# A nanobody against a Bacteroidota response regulator

The target is a response regulator transcription factor from Bacteroidota, possibly a single domain of it.

Target sequence: MAELQFSLTERERDILLLIRLGKSNKEIAADLDVSVNTVKTHMRNLFTKLKVNNRTQASHMAEYLVEK

Starting nanobody (VHH), numbered sequentially along the chain: QVQLVETGGGLVQAGGSLRLSCAASGRSISDFTMAWFRQAPGTEREFVALIFISGRTVYADSVKGRFVISRDNDKNMAYLQMNSLKSEDTAIYYCGALQVFPNPRIGKPVIETYWGQGTQVTVSS

Predicted starting complex, target first:
């Protein structure tokens, strides 16, 4: 498997998946057992790495599916 | 590159239990978040549970306290233990393997997702 061109942390990868599932920041915080502010910090770093401005754009980038 | 096969579905009385298994081949599941989704007739596929690579689990509200997702990376298996089943749990259950990795061509992340063919769970009242 090729290494990521930019490194998403494990937490950033988890958050991207939860965003794809339609989870709110509060739900993500509860699921990951962290504060909402911690989620927002991770999301800011994630959005910077993805070069997007909001969660809708991030979710769009996360919509790739490999057909079974 | 990852094939997923679900087993363990069937007909069960309300209040009963079933354990679904998801056997993976082609690649190790150690690099994937494993998940279960379900789809009842006339509805869209809905999230049930996931287990991250770290082992942390997330559940849909409708199944919390009744379902338990687990993984066994050495056996390349994921499981869904379903307890206190209700008629509204009737659905086809799909196993999924999810991974974030870069797309080498564009340098952006891709969520790679593989799905199994599904296993029917029918809960009679």
């Amino acid at each position: 498997m090729a290494e990521l061109q930019f490194s998403l942390t494990e937490r950033e990868r988890d958050i991207l998946l939860l965003i794809r599932l339609g989870k709110s920041n509060k739900e993500i915080a509860a699921d990951l057992d962290v504060s909402v502010n911690t989620v927002k910090t991770h999301m800011r770093n994630l959005f910077t790495k993805l070069k997007v401005n909001n969660r809708t754009q991030a979710s769009h980038m996360a919509e790739y599916l490999v057909e079974k | 590159q990852v094939q997923l096969v679900e087993t363990g579905g069937g007909l069960v009385q309300a209040g009963g239990s079933l354990r679904l298994s998801c056997a993976a081949s082609g690649r190790s599941i150690s690099d994937f978040t494993m998940a279960w989704f379900r789809q009842a007739p006339g509805t869209e596929r809905e999230f049930v549970a996931l287990i991250f690579i770290s082992g942390r689990t997330v559940y849909a509200d409708s199944v919390k306290g009744r379902f338990v997702i687990s993984r066994d990376n050495d056996k390349n298996m994921a499981y869904l233990q379903m307890n206190s089943l209700k008629s509204e749990d009737t659905a086809i259950y799909y196993c999924g393997a999810l991974q974030v990795f870069p797309n080498p061509r564009i340098g952006k992340p891709v969520i790679e997702t593989y799905w199994g063919q599904g296993t029917q769970v029918t809960v009679s009242s």

All structures and binding outcomes here are computational predictions, and none comes from an assay.

## Round 1: T33->W/V58->L

With the nanobody mutations T33->W/V58->L, predicted affinity falls sharply against the starting design, which serves as the reference. T33 in CDR1 rests on target L17, and V58 in CDR2 on target L18 and D31. The variant cannot be placed reliably on the target. Both replacements add bulk, so crowding is plausible, though either could be responsible.

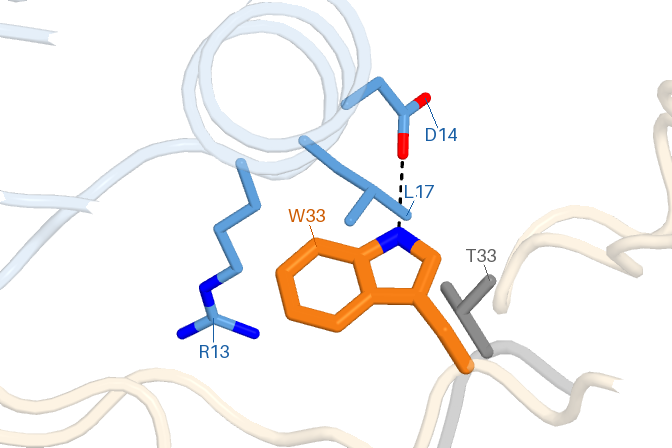
T33->W near target R13, D14 and L17, with the old side chain in gray, the new one in orange and target residues in blue. Each close-up shows one of several predicted models, with close polar atoms joined by dashes; the text counts only contacts that most of the models share.

## Round 2: V58->D/P102->A

The pair V58->D/P102->A underperforms in silico. It removes the valine lying against target L18 and D31, along with a CDR3 proline that touches target E3, and leaves the binding mode uncertain. Aspartate would bring negative charge next to a leucine and another acid, a likely mismatch, but losing the proline's rigidity may also contribute.

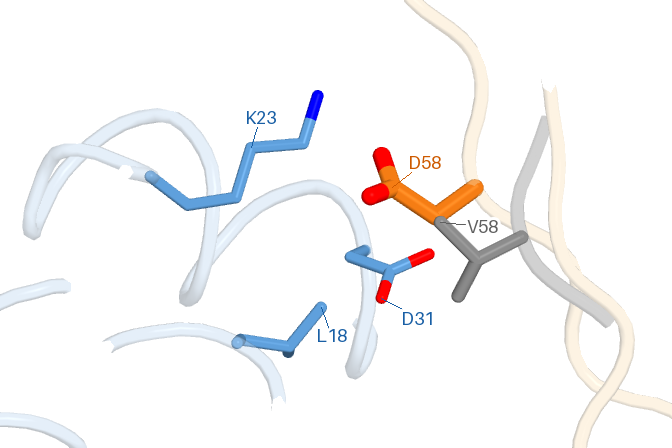
V58->D near target L18, K23 and D31.

## Round 3: F52->R

F52->R greatly reduces predicted binding. In the reference, this CDR2 phenylalanine lies against target D14, L18 and L32; with arginine, no dependable complex emerges. Although arginine could in principle pair with the aspartate, the result suggests that covering the leucines with a nonpolar ring matters more.

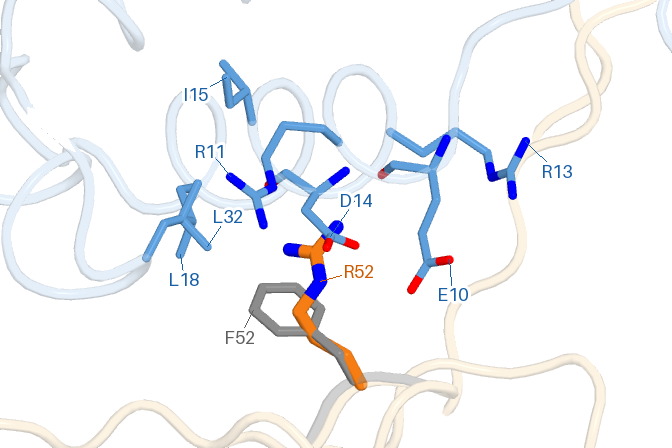
F52->R, overlaid on the reference pose, near target D14, L18 and L32.

## Round 4: I106->L/K108->R

Predicted binding is essentially unchanged by I106->L/K108->R in CDR3. Neither isoleucine nor leucine at 106 holds a steady contact, and R108 leans on target M61 as the lysine does. Both mutations preserve the side chain's chemical character. Neither is kept.

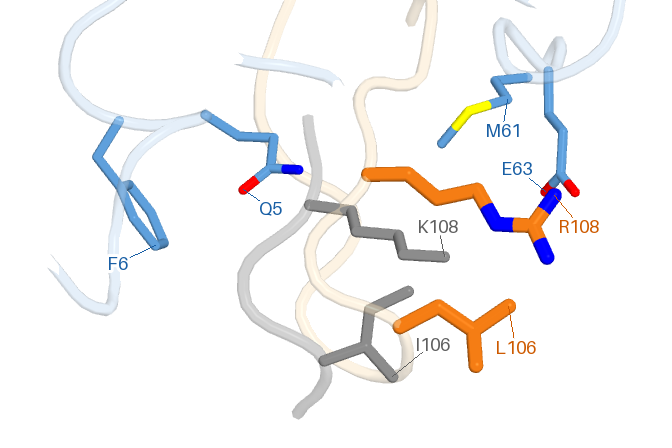
K108->R and I106->L near target Q5, F6, M61 and E63.

## Round 5: F52->N/P109->L/I111->T

The predicted effect of F52->N/P109->L/I111->T is strongly negative. Besides the F52 ring, the variant loses two CDR3 side chains: P109, which meets target F6, L8 and L50, and I111, which nestles among target L16, L17, R20 and A62. No trustworthy pose remains. Asparagine and threonine probably suit these leucine-rich patches poorly, but the individual costs cannot be separated.

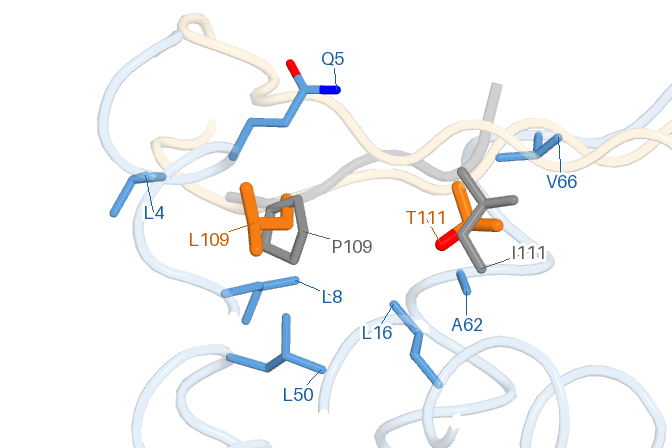
P109->L and I111->T near target L8, L16, L50 and A62.

## Round 6: F52->K/E112->F

Predicted affinity drops steeply with F52->K/E112->F. The binder's E112 in CDR3 has no stable partner to lose, whereas F52 covers target D14, L18 and L32. The variant's placement is unresolved. Lysine may repeat the difficulty seen with arginine, although the new phenylalanine could do harm of its own.

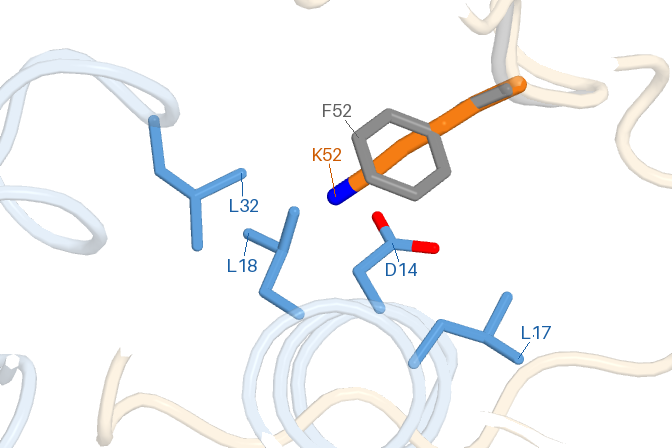
F52->K, overlaid on the reference pose, near target D14, L17, L18 and L32.

## Round 7: Y59->P

Y59->P leaves predicted binding about where it was. This CDR2 position only grazes target K23, as tyrosine or as proline. Its peripheral location probably explains why such a drastic chemical change is tolerated. The reference keeps tyrosine.

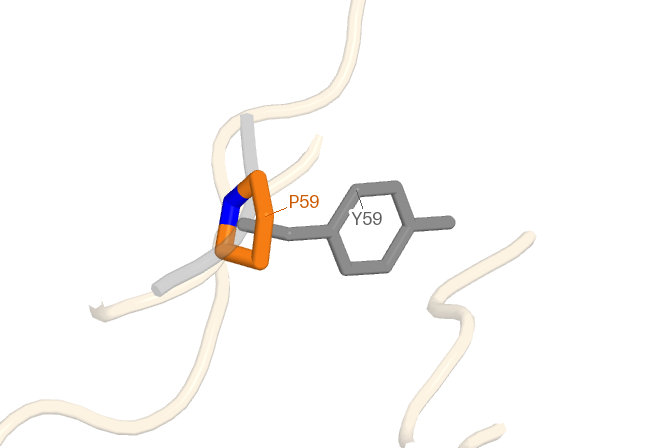
Y59->P, with no target residue close enough to be drawn.

## Round 8: P102->V/Y114->I

The CDR3 pair P102->V/Y114->I performs on a par with the reference in silico. V102 lies against target F6, where the proline touches target E3. I114 lacks the tyrosine's contact with target V66, and binder V100 loses its contact with target L17. The new nonpolar contact may offset these losses. The pair is not retained.

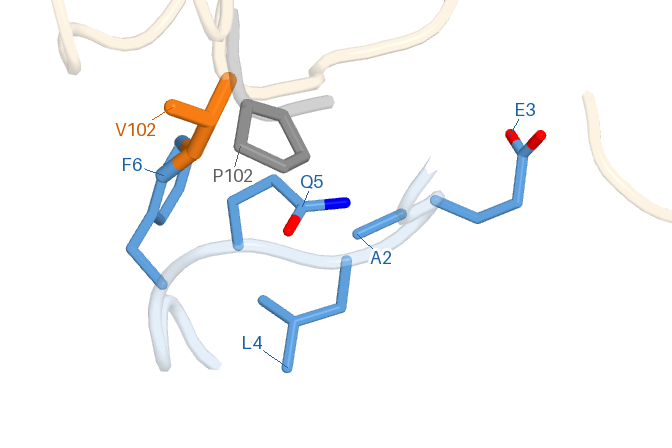
P102->V near target residues A2 to F6.

## Round 9: S54->A/G107->N

S54->A/G107->N has a neutral predicted effect. Position 54 in CDR2 brushes target E10, and position 107 in CDR3 brushes target Q5 and F6, both before and after mutation. These marginal contacts apparently offer little to gain or lose, and the reference stands.

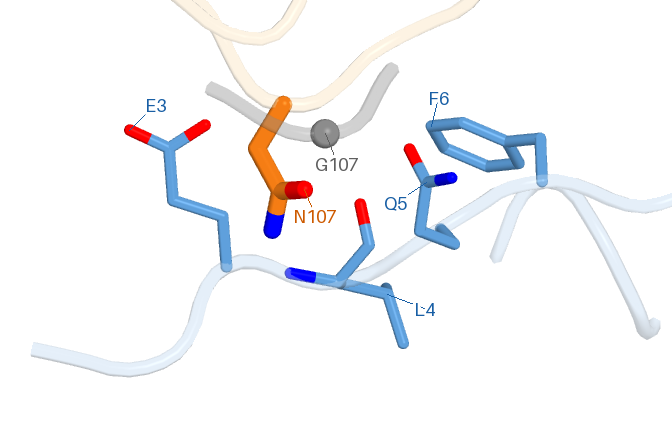
G107->N near target E3, L4, Q5 and F6.

## Round 10: Y114->E

With Y114->E, predicted affinity rises. The glutamate gives up the tyrosine's contact with target V66 and finds no steady partner, but the nanobody shifts. Its P102 forms a backbone-to-backbone hydrogen bond with target L8, P104 settles against the same leucine, and V110 meets target M61. Meanwhile, binder K108 leaves target M61, and P109 leaves target F6 and L50.

The benefit appears to come from reseating CDR3. Isoleucine at 114 also lost the V66 contact, without a gain in its paired variant, so that loss is an incomplete explanation. E114 enters the reference.

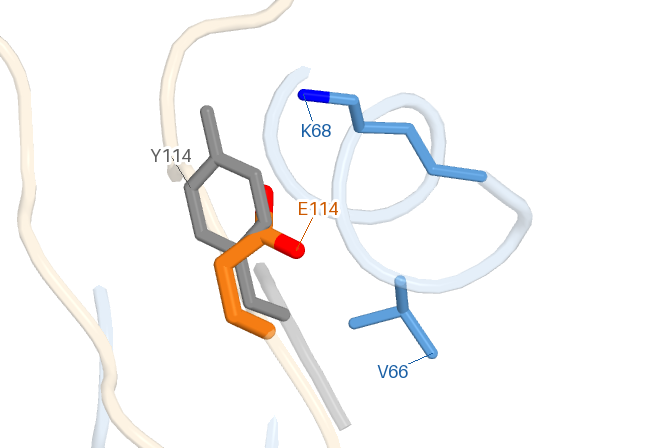
Y114->E near target V66 and K68.

## Round 11: F52->H/I106->Y/I111->T

F52->H/I106->Y/I111->T underperforms the new reference by a wide margin in silico. There, F52 still covers its patch, I106 touches target A2, and I111 sits against target L16, L17 and A62. The variant has no convincing binding mode. Histidine keeps a ring at 52, but a smaller, more polar one, and threonine reduces the nonpolar surface at 111. Either could account for the loss, and Y106 cannot be excluded.

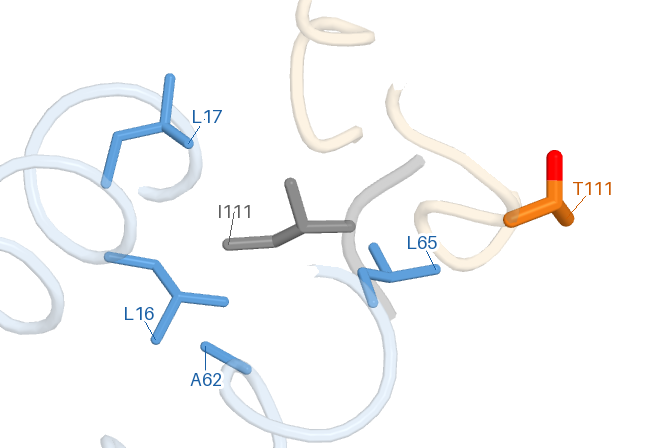
I111->T, overlaid on the reference pose, near target L16, L17, A62 and L65.

## Round 12: T33->L/L98->R/V100->L

Predicted binding is much reduced by T33->L/L98->R/V100->L. All the original side chains converge on target L17, T33 from CDR1 and the others from CDR3, with V100 also touching target R13. The model finds no reliable arrangement for the variant. Added bulk and a positive charge around one leucine plausibly spoil the fit, though no mutation can be singled out.

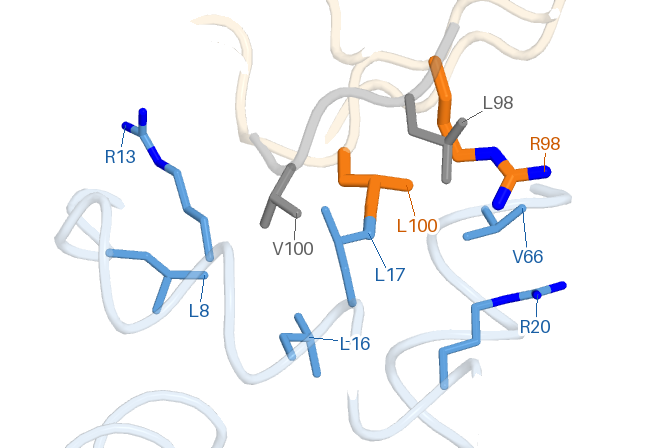
V100->L and L98->R near target R13, L16, L17 and R20.

## Round 13: L98->Y/I106->V/T113->S

The CDR3 variant L98->Y/I106->V/T113->S outperforms the reference in silico. Y98 maintains the contact with target L17, V106 loses the one with target A2, and neither residue at 113 has a steady partner. Nearby, binder V100 trades its contact with target L17 for a backbone hydrogen bond to target R13.

An aromatic face can cover a leucine well, and that may let the loop adjust, but the gain belongs to the group. All three mutations are carried forward.

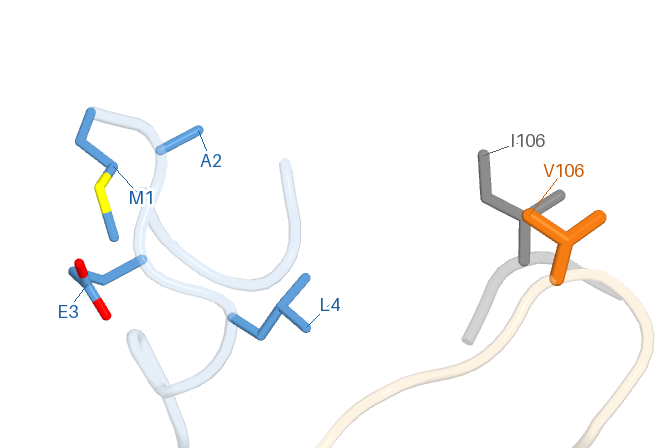
I106->V near target M1, A2, E3 and L4.

## Round 14: Y98->M/F101->Y/E114->Y

The CDR3 combination Y98->M/F101->Y/E114->Y has a large negative predicted effect. M98 scarcely reaches target L17, Y101 loses the phenylalanine's faint contacts with target L8 and R13, and the restored Y114 only skims target L65 and V66.

The pose moves, breaking the hydrogen bonds from binder V100 to target R13 and from P102 to target L8, and P102 also leaves target R13. Binder F47, V100 and K108 gain contacts with target K23, L17 and M61, respectively, apparently too little to compensate. This resembles a partial reversal of round 10, although the reversion at 114 is not isolated.

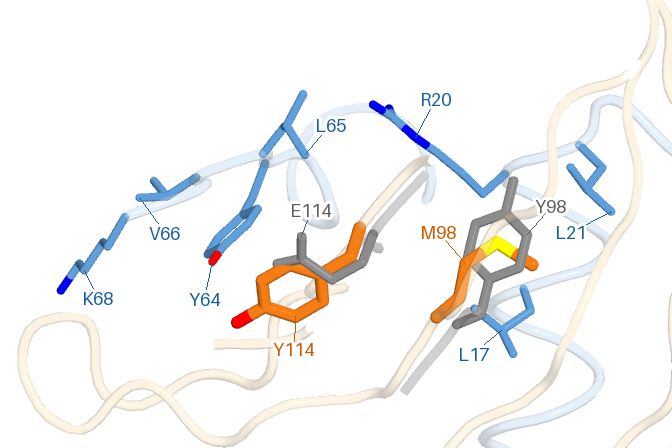
Y98->M and E114->Y near target L17, R20, L65 and V66.

## Round 15: F52->S/Y59->I/F101->L

For F52->S/Y59->I/F101->L, predicted affinity falls far below the reference. Y59 only grazes target K23, and F101 is similarly marginal at target L8 and R13. Serine at 52, however, is too small and polar to replace a ring against target L18 and L32. With no reliable pose to inspect, it is the likeliest cause rather than an established one.

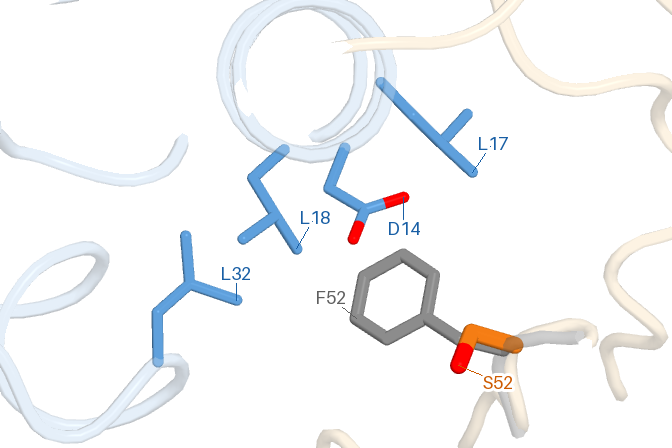
F52->S, overlaid on the reference pose, near target D14, L17, L18 and L32.

## Round 16: T57->R/N103->S

Predicted binding is improved by T57->R/N103->S. Position 57 in CDR2 makes no steady contact with either side chain. In CDR3, N103 only brushes target S7, whereas S103 hydrogen-bonds to the backbone of target F6. Binder P104 now rests on that phenylalanine, and framework F47 gains a contact with target K23.

The short serine may place its hydroxyl where the longer amide does not fit, though an indirect contribution from R57 remains possible. Both mutations join the reference.

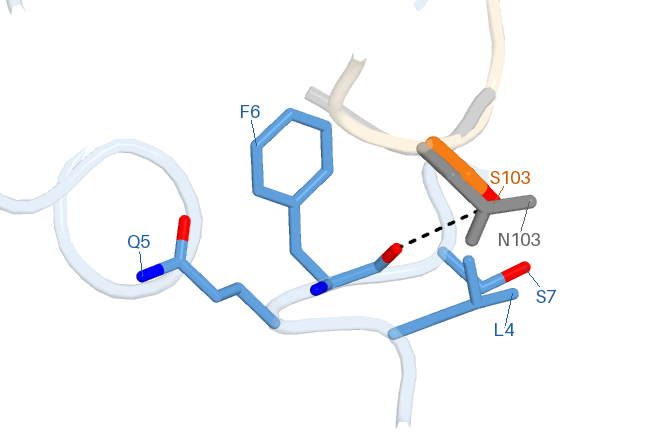
N103->S near target L4, Q5, F6 and S7.

## Round 17: K108->R

Made alone, K108->R lowers predicted affinity sharply. The lysine has only a glancing contact with target Y64, while arginine lies against target M61 and the pose shifts. Binder P109 gains target L8 and L50, and I111 gains target L65. However, the hydrogen bonds from P102 to target L8 and from S103 to target F6 disappear, as does P102's contact with target R13.

The same mutation was part of a neutral pair in round 4, before these bonds existed. Its cost therefore seems to depend on how the loop is seated.

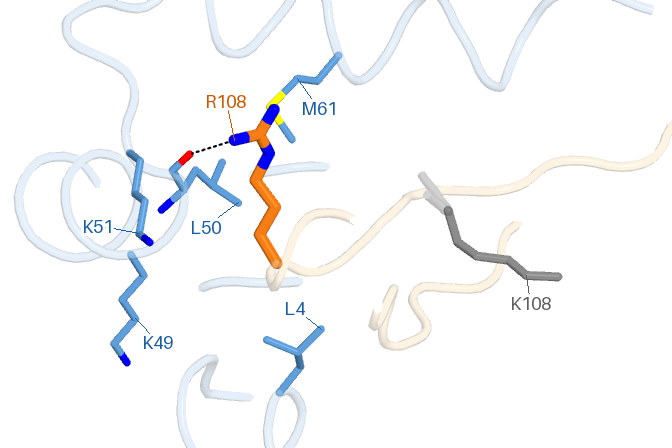
K108->R, with the reference binder overlaid on the new pose, near target L4, L50 and M61.

## Round 18: S113->D

S113->D brings a large fall in predicted binding. Where serine has no steady partner, aspartate forms a salt bridge with target R20. Elsewhere, binder S103 and P104 lose their hold on target F6, and V110 loses a backbone-to-backbone hydrogen bond with target A62. The charge pair looks attractive locally, but forming it may pull CDR3 away from more valuable interactions.

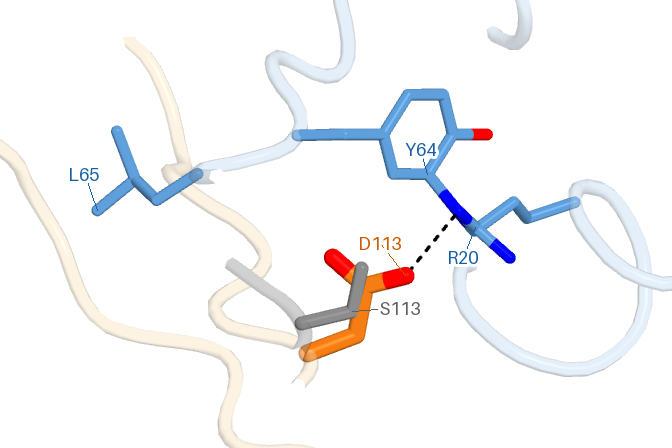
S113->D near target R20, Y64 and L65.

## Round 19: S103->N/K108->R/S113->D

S103->N/K108->R/S113->D trails the reference badly in silico. D113 again pairs with target R20, and R108 lies against target Y64 and L65, but N103 lacks the serine's hydrogen bond to target F6. In the shifted pose, binder P109 gains target F6 and I111 gains target L65, while P102 loses target L8 and R13 and P104 loses target F6. Once more, new side-chain contacts appear unable to replace the loop's bonds to the target backbone.

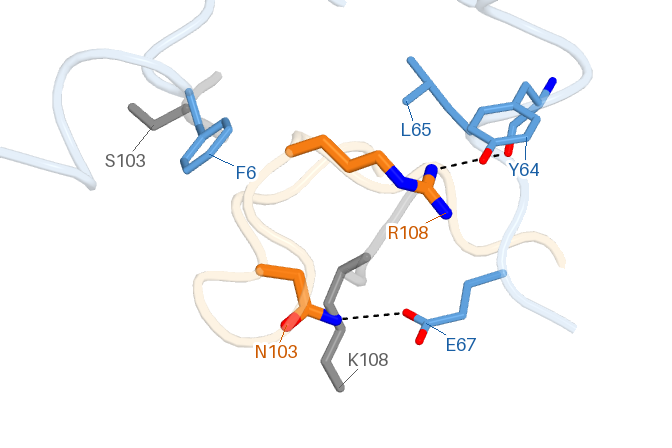
K108->R and S103->N, with the reference binder overlaid on the new pose, near target F6, Y64, L65 and E67.

## The resulting design

The best design is the reference from round 16, carrying T57->R/L98->Y/N103->S/I106->V/T113->S/Y114->E. It far outperforms the starting nanobody in silico, and its modelled interface has moderate confidence.

Final sequence: QVQLVETGGGLVQAGGSLRLSCAASGRSISDFTMAWFRQAPGTEREFVALIFISGRRVYADSVKGRFVISRDNDKNMAYLQMNSLKSEDTAIYYCGAYQVFPSPRVGKPVIESEWGQGTQVTVSS

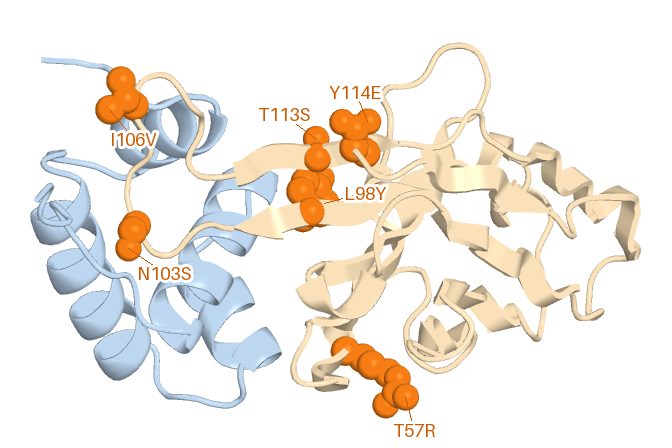
The final complex, with the target in pale blue, the binder in pale orange and side chains that differ from the start as orange spheres.

## What the target asks of a binder

The predictions favor nonpolar coverage of the target's helical leucines. Binder F52 covers target L18 and L32, T33 and Y98 meet target L17, and framework F37 and F47 rest on target L21. Binder V110 and I111 lie against target L16 and A62. Phenylalanine at 52 has the strongest support, since every variant with a polar or charged replacement fares far worse, though only arginine is tested alone. Evidence for compact residues at 33 and 58 and isoleucine at 111 comes from combined mutations.

The predictions also favor hydrogen bonds to the target's backbone: binder P102 to target L8, S103 to F6, V110 and I111 to A62, and R56 to D31. Serine at 103, lysine at 108, serine at 113 and glutamate at 114 accompany this arrangement, even though several make little direct contact.

In this pose, the predictions argue against polar residues at 52, arginine at 108 and aspartate at 113. Above all, they disfavor gaining a salt bridge or extra packing at the expense of CDR3's hydrogen bonds to target F6, L8 and A62.